# Editing a nanobody against PilT

The target is the twitching motility protein PilT from Bacteroidota.

Target sequence: MNGRFLLDTNAVIGLLSGNAALLQLLKGAKWIGISVIVELEFLSFPQLSDSDAKLFAQFKSRVETISLDSTNEDLLQNIVRIRQKSKIKLPDAIIAATAMNENAALVSNDVSFNRIDHLNLLTF

Starting nanobody, numbered sequentially rather than by an antibody scheme: EVQLVESGGGLVQAGGSLRLSCAASGSISDNNVMGWYRQAPGKQRVVVASIFRSGIAYYSNSVKGRFTISRDNAKNTVYLQMNSLKPEDTAVYYCWLRQGLFEQYWGQGTQVTVSS

Predicted structure:
Amino acid sequence: MNGRFLLDTNAVIGLLSGNAALLQLLKGAKWIGISVIVELEFLSFPQLSDSDAKLFAQFKSRVETISLDSTNEDLLQNIVRIRQKSKIKLPDAIIAATAMNENAALVSNDVSFNRIDHLNLLTF
Amino acid sequence: EVQLVESGGGLVQAGGSLRLSCAASGSISDNNVMGWYRQAPGKQRVVVASIFRSGIAYYSNSVKGRFTISRDNAKNTVYLQMNSLKPEDTAVYYCWLRQGLFEQYWGQGTQVTVSS
């Protein structure tokens, strides 16, 4: 593949936990990214400690965070199309559309993503 | 500068339960993740479960639903409750602590043997 990977929230947690499959998959990565949705999901965990937030910030500084920008019409159109066609939840549709727009494989164990046409899904 | 002391391993019949404990001491920073790895004979050491200070937990697919990780932040201690044990859970279990992104520490390991 092109060495471009977008991580969902559980993939970030697994990577920070030392999951061997994730470490091997990302070893030669040319690009690693997350949607801003992943940042929001992590930072929204109930009673998140300041130290876990700092750990996430260290991780975030080593990857690209892709914002949801209203002027990015291609991304917005793809999110809408995915929602209409697959009935997937809006946060997941944003994550999937972001991976496709960035020409990246989505790294996730959530099998609901299998319902999305043309998404390159890599499980770990 | 960080020391990890495991306890609770042993021999158990299939279907049984064990509880592992690990106490960390030394120069421990607040930005740590604690957890358990295991190494079966002839296999690589792999993550079993981990837990962030906030209680966010990760489980490998092979143990999800059977094992429960917890931590006591005041004591810098992590616990692994292992239920419905199977012979394939037989391994040396290692306590693990990571500070920040890169600084890792390992315990000496405790043997868990599950007989059929």

All structures and effects described here are model predictions, and none has been tested experimentally.

## Round 1

The binder receives R53->Q and S54->Y in CDR2 and R98->L in CDR3. The R53 backbone hydrogen-bonds to target D52, S54 to target S49 and D52, and R98 to the backbone of target L16. The calculation strongly disfavors the combination. The variant cannot be placed reliably on the target. Tyrosine may be too large for the serine's niche, though the edits are not separated.

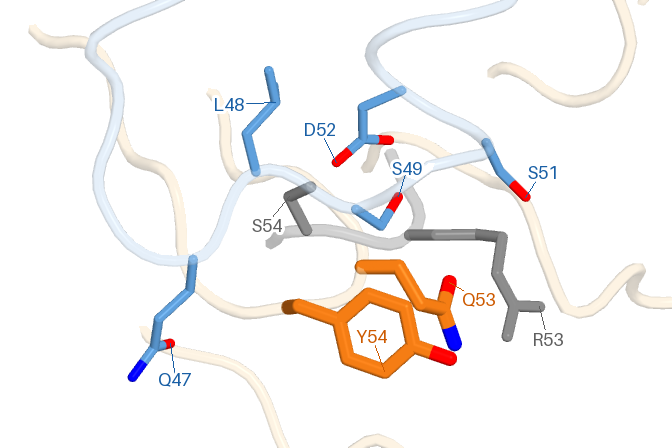
Binder edits S54->Y and R53->Q near target Q47, L48, S49, S51 and D52, with old side chains gray, new ones orange and target residues blue. Throughout, dashed lines are the polar contacts of just the one model drawn; a bond that most other predictions lack is treated as absent in the text.

## Round 2

I56->D replaces a CDR2 residue resting against target I13, F42 and F45. Predicted affinity is far lower, and no dependable binding mode emerges. Burying a carboxylate in this hydrophobic patch would probably strip away its water without supplying a polar partner.

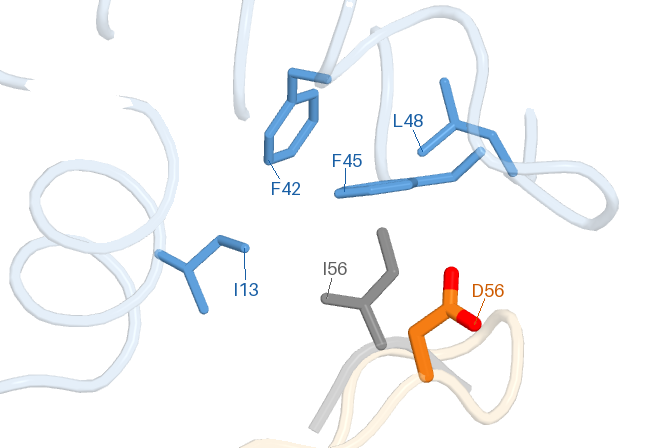
Binder edit I56->D with target I13, F42, F45 and L48.

## Round 3

Q104->N shortens a CDR3 side chain that has no persistent contact with the target. The variant comes out ahead in the prediction and replaces the starting design as the current lead. N104 makes no lasting contact either, so the contacts do not explain the gain.

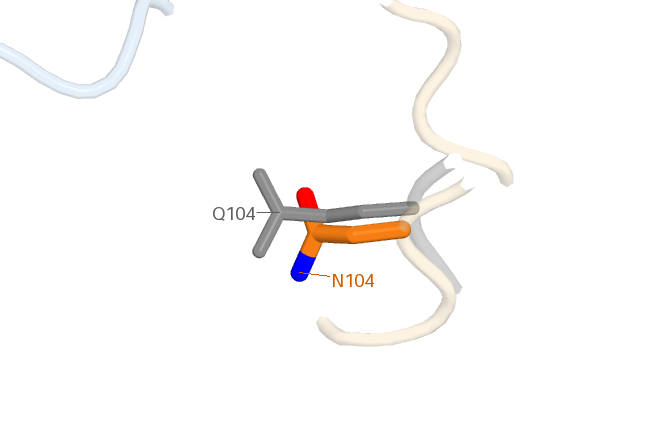
Binder edit Q104->N, with no target residue near enough to draw.

## Round 4

R98->K and G100->L both alter CDR3, where R98 bonds to the backbone of target L16 and G100 grazes target L55 and Q58. The pair falls far behind the current lead in the prediction, and its placement is uncertain. Lysine preserves the charge, so bulk in place of glycine is the likelier problem, although this round cannot establish that.

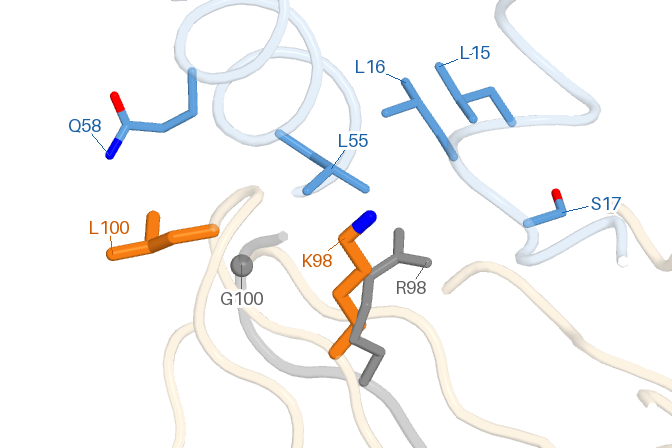
Binder edits R98->K and G100->L with target L15, L16, S17, L55 and Q58.

## Round 5

This round combines Y58->D, G100->P and L101->F. Binder Y58 lies over target I13, G14 and S17 and hydrogen-bonds to target N19. Next to the lightly engaged G100, binder L101 meets target Q58 and F59. Predicted affinity drops sharply, with no well-defined complex. A lost aromatic surface, a stiffened loop or crowding could each contribute.

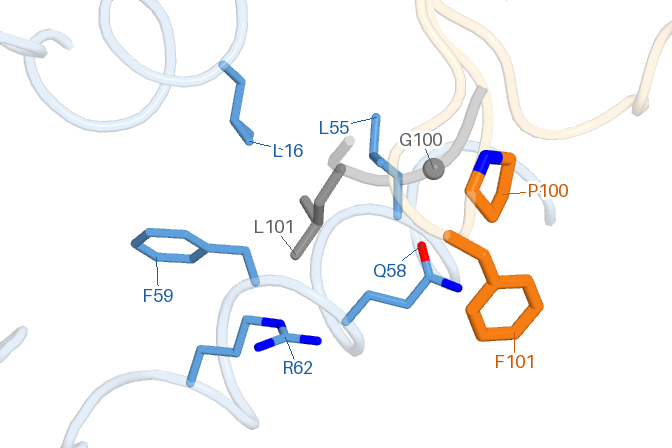
Binder edits L101->F and G100->P, overlaid on the earlier pose, with target L16, L55, Q58, F59 and R62.

## Round 6

G100->P now comes alone, at the glycine that skims target L55 and Q58. It is heavily disfavored by the calculation, which finds no reliable binding geometry. Proline is thus damaging without the other edits of round 5. CDR3 may need a backbone shape or a close approach that glycine permits.

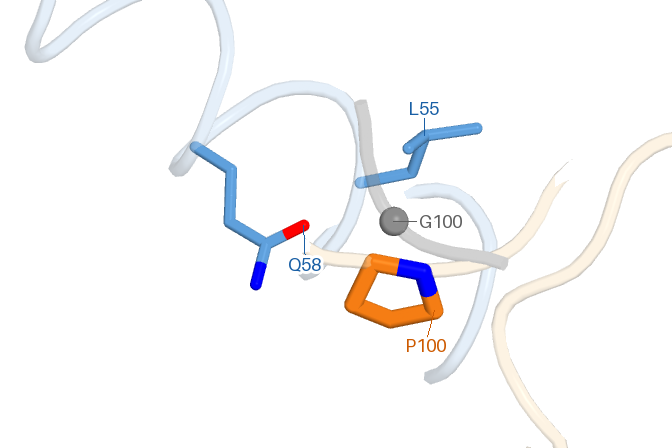
Binder edit G100->P, overlaid on the earlier pose, with target L55 and Q58.

## Round 7

R53->S trims a CDR2 residue that bonds to target D52 through its backbone. Predicted affinity is essentially unchanged, and the edit is not kept. S53 retains that bond and adds side-chain hydrogen bonds to target S49, S51 and D52, while binder D30 gains a salt bridge to target K54. These polar contacts may do little more than replace bonds to water.

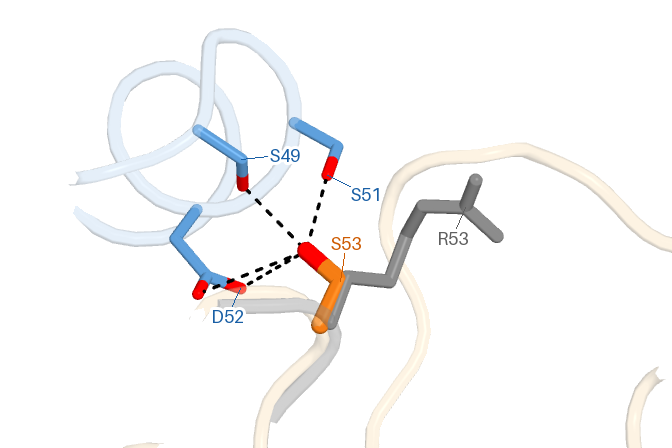
Binder edit R53->S with target S49, S51 and D52.

## Round 8

Y58->V and F102->A remove aromatic rings from the binder. Y58 spans target I13, G14, S17 and N19, and F102 leans on target R62. The prediction puts the variant far behind. V58 reaches only target S17, A102 has no stable partner, and binder Y37 and S54 lose bonds to the target backbone. The smaller side chains probably cover too little surface, though their shares of the loss are unknown.

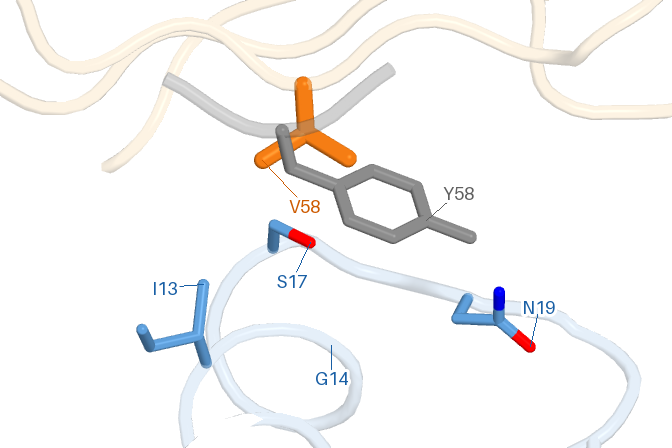
Binder edit Y58->V with target I13, G14, S17 and N19.

## Round 9

R53->S is paired with R98->K, replacing the arginines that contact target D52 and L16, respectively. The calculation has no clear preference, so the current lead stands. S53 bonds to target S49 and D52, and K98 reproduces arginine's packing and hydrogen bond at target L16. Lysine appears adequate here, which points to G100->L as the main liability in round 4.

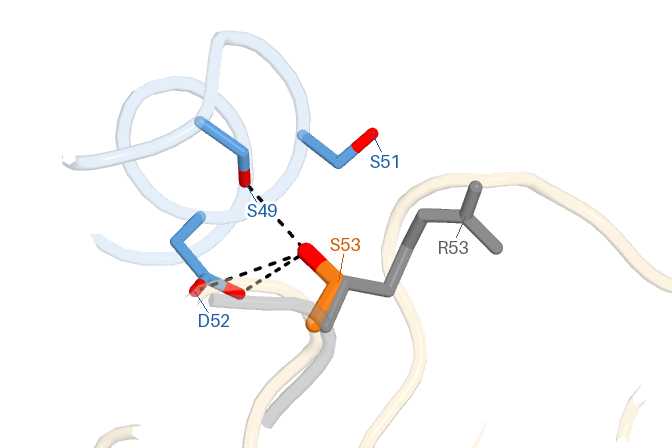
Binder edit R53->S beside target S49, S51 and D52.

## Round 10

F52->E changes a CDR2 ring seated against target L16, D52 and L55. Predicted affinity is much lower, and the binder has no settled position. Glutamate likely forfeits the packing against the leucines while bringing a negative charge close to target D52.

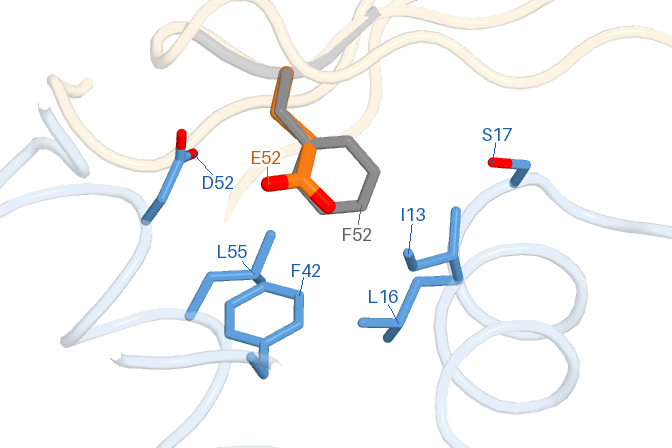
Binder edit F52->E, overlaid on the earlier pose, with target I13, L16, S17, F42, D52 and L55.

## Round 11

N31->G in CDR1 accompanies Y58->L. N31 only brushes target S51, L55 and Q58, whereas Y58 covers target I13, G14 and S17 and bonds to target N19. The pair is strongly disfavored by the calculation and yields no trustworthy contacts. Leucine lacks tyrosine's flat ring and hydroxyl, a plausible cause, but glycine could also loosen CDR1.

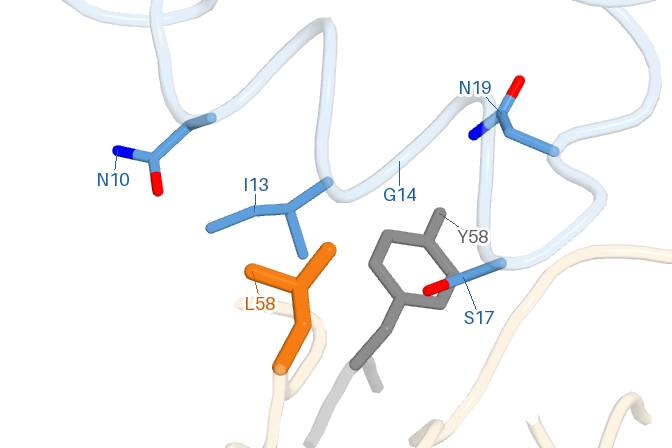
Binder edit Y58->L with target N10, I13, G14, S17 and N19.

## Round 12

V33->I in CDR1 joins R53->S. V33 scarcely reaches target L55, and the R53 backbone bonds to target D52. Predicted affinity is higher, and both edits enter the current lead. I33 nestles against target L16 and L55, while S53 bonds to target S49, S51 and D52. Since R53->S alone is neutral, the gain probably comes from isoleucine's extra carbon filling a hydrophobic gap.

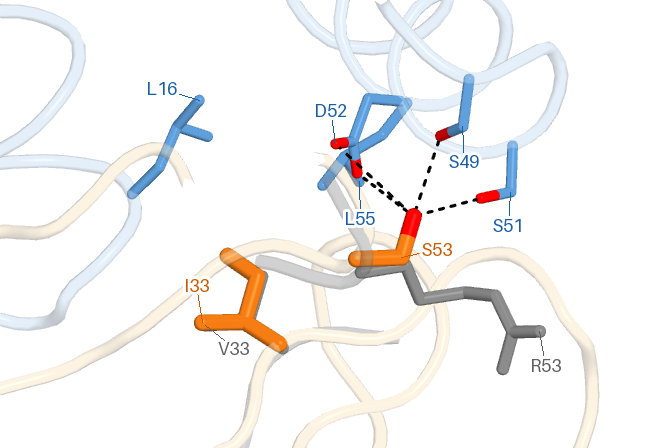
Binder edits R53->S and V33->I with target L16, S49, S51, D52 and L55.

## Round 13

The edits are I33->D, S54->G and L101->P. I33 contacts target L16 and L55, S54 bonds to target S49 and D52, and L101 sits against target Q58 and F59. This variant comes out far behind in the prediction, without a credible bound arrangement. Charge among leucines, a missing hydroxyl and a constrained CDR3 are all possible causes.

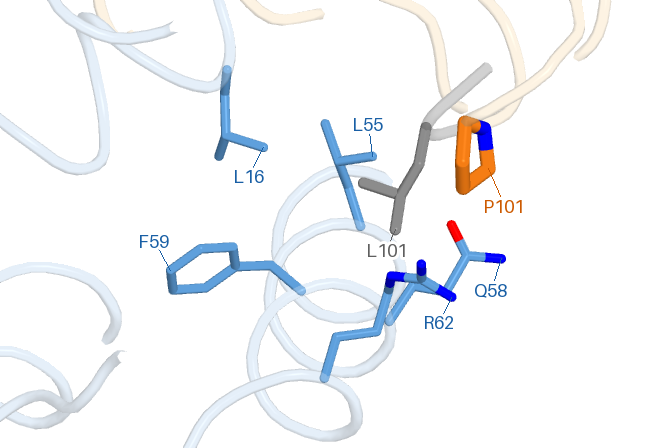
Binder edit L101->P, overlaid on the earlier pose, with target L16, L55, Q58, F59 and R62.

## Round 14

G100->H and L101->T alter neighbors in CDR3. G100 lightly touches target L55 and Q58, and L101 presses against target Q58 and F59. The calculation disfavors the pair by a wide margin and leaves the interface unresolved. Histidine may not fit where glycine does, and threonine offers less nonpolar surface than leucine.

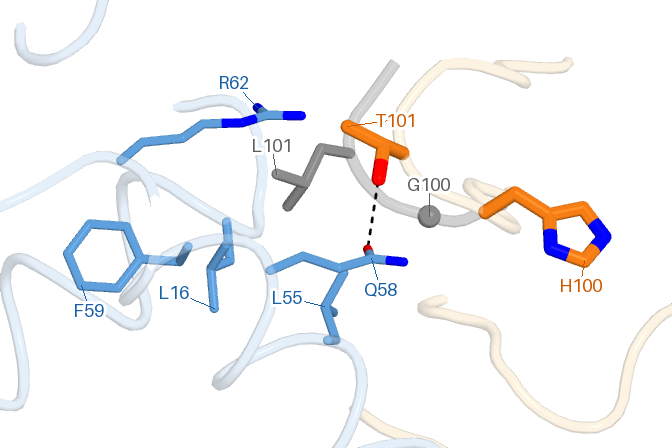
Binder edits L101->T and G100->H with target L16, L55, Q58, F59 and R62.

## Round 15

Y58->T replaces the binder ring at target I13, G14, S17 and N19, and F102->D replaces the one at target R62. Predicted affinity is lower. T58 touches and hydrogen-bonds to target S17 alone, and D102 forms a salt bridge with target R62. These polar contacts may explain why the loss is milder than in round 8, but they apparently fall short of replacing the rings.

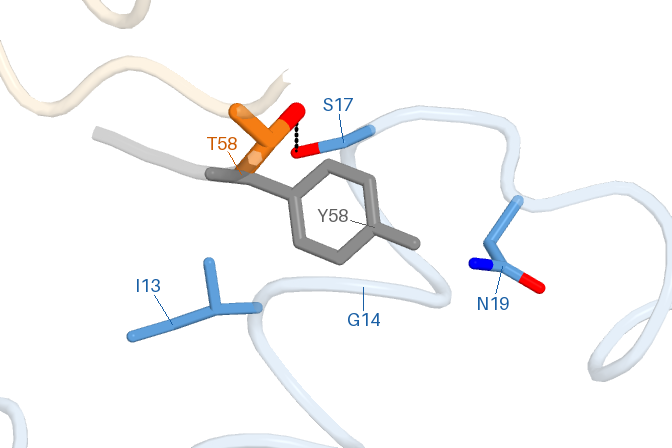
Binder edit Y58->T with target I13, G14, S17 and N19.

## Round 16

N31->I and A57->T come with the reversion S53->R. In the current lead, N31 bonds to target Q58, S53 bonds to target S49, S51 and D52, and A57 just reaches target I13. The calculation favors this set, and all three edits are carried forward.

I31 has no consistent contact, T57 remains marginal, and R53 rests on target S49 while keeping its backbone bond. Nearby, binder D30 releases target S51, while binder N32 gains hydrogen bonds to target S51 and D52 and packs against target L55. A shift in CDR1 may underlie the gain, but no single edit can be credited.

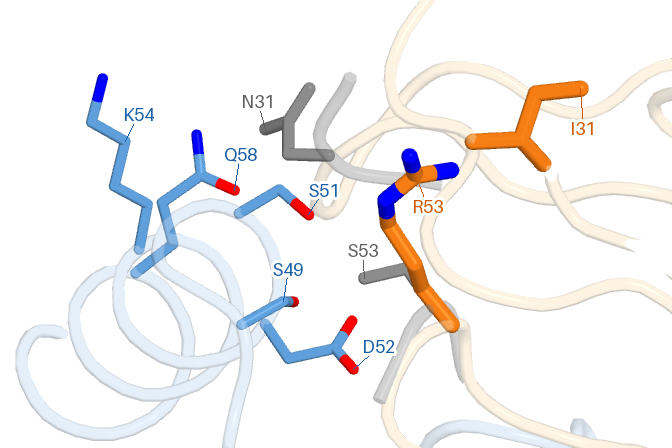
Binder edits S53->R and N31->I with target S49, S51, D52, K54 and Q58.

## Round 17

I33->V, S54->T and L101->Q are made together. I33 meets target L16 and L55, S54 lies against target F45 and L48 while bonding to target S49 and D52, and L101 contacts target L55, Q58 and F59. Predicted affinity is far lower, and the new contacts cannot be assigned. Valine may reopen the gap, threonine may crowd the serine's niche, and glutamine may be too polar for its site.

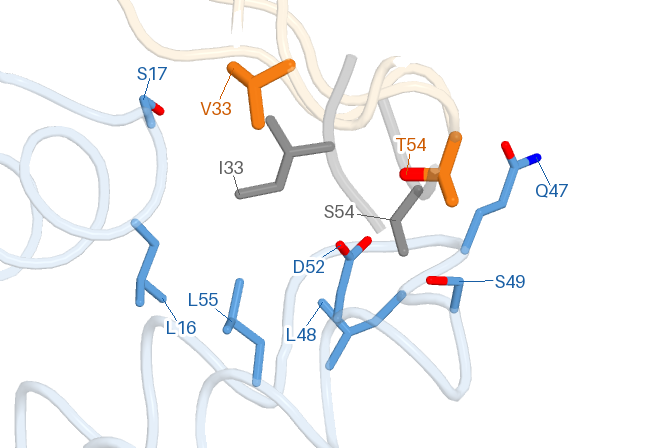
Binder edits S54->T and I33->V with target L16, S17, Q47, L48, S49, D52 and L55.

## The final design and what the target favors

The best design is that of round 16, with a confidently modelled interface and much higher predicted affinity than the start. Its net edits are N31->I, V33->I, A57->T and Q104->N.

Final sequence: EVQLVESGGGLVQAGGSLRLSCAASGSISDINIMGWYRQAPGKQRVVVASIFRSGITYYSNSVKGRFTISRDNAKNTVYLQMNSLKPEDTAVYYCWLRQGLFENYWGQGTQVTVSS

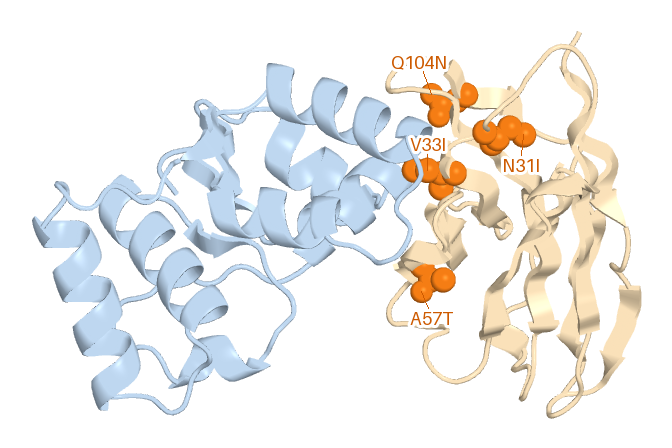
The final complex, with the target pale blue, the binder pale orange and side chains that differ from the start as orange spheres.

The predictions favor a binder that covers target I13, L16, F42, F45, L55 and F59 with nonpolar side chains. Binder F52 and I56 are the clearest cases, since an acidic residue at either position is by itself strongly disfavored. Isoleucine appears preferable to valine at binder position 33. Every variant that replaces L101 falls behind, although each carries other edits.

Around this patch, the favored designs keep a small hydroxyl residue, S54, for target S49 and D52, and aromatic residues, Y58 and F102, for target S17 and N19 and for target R62, respectively. That evidence also comes from combined edits. Binder Y37, S50 and W96 engage target S17 as well, but are never varied. Binder position 53 accepts arginine or serine, probably because its backbone supplies the bond to target D52, and position 98 accepts arginine or lysine as a donor to the backbone of target L16.

The predictions argue against charge in the hydrophobic patch, against proline and probably other bulky residues in place of binder G100, and against trading the aromatic rings for small side chains, even ones that add a hydrogen bond or a salt bridge.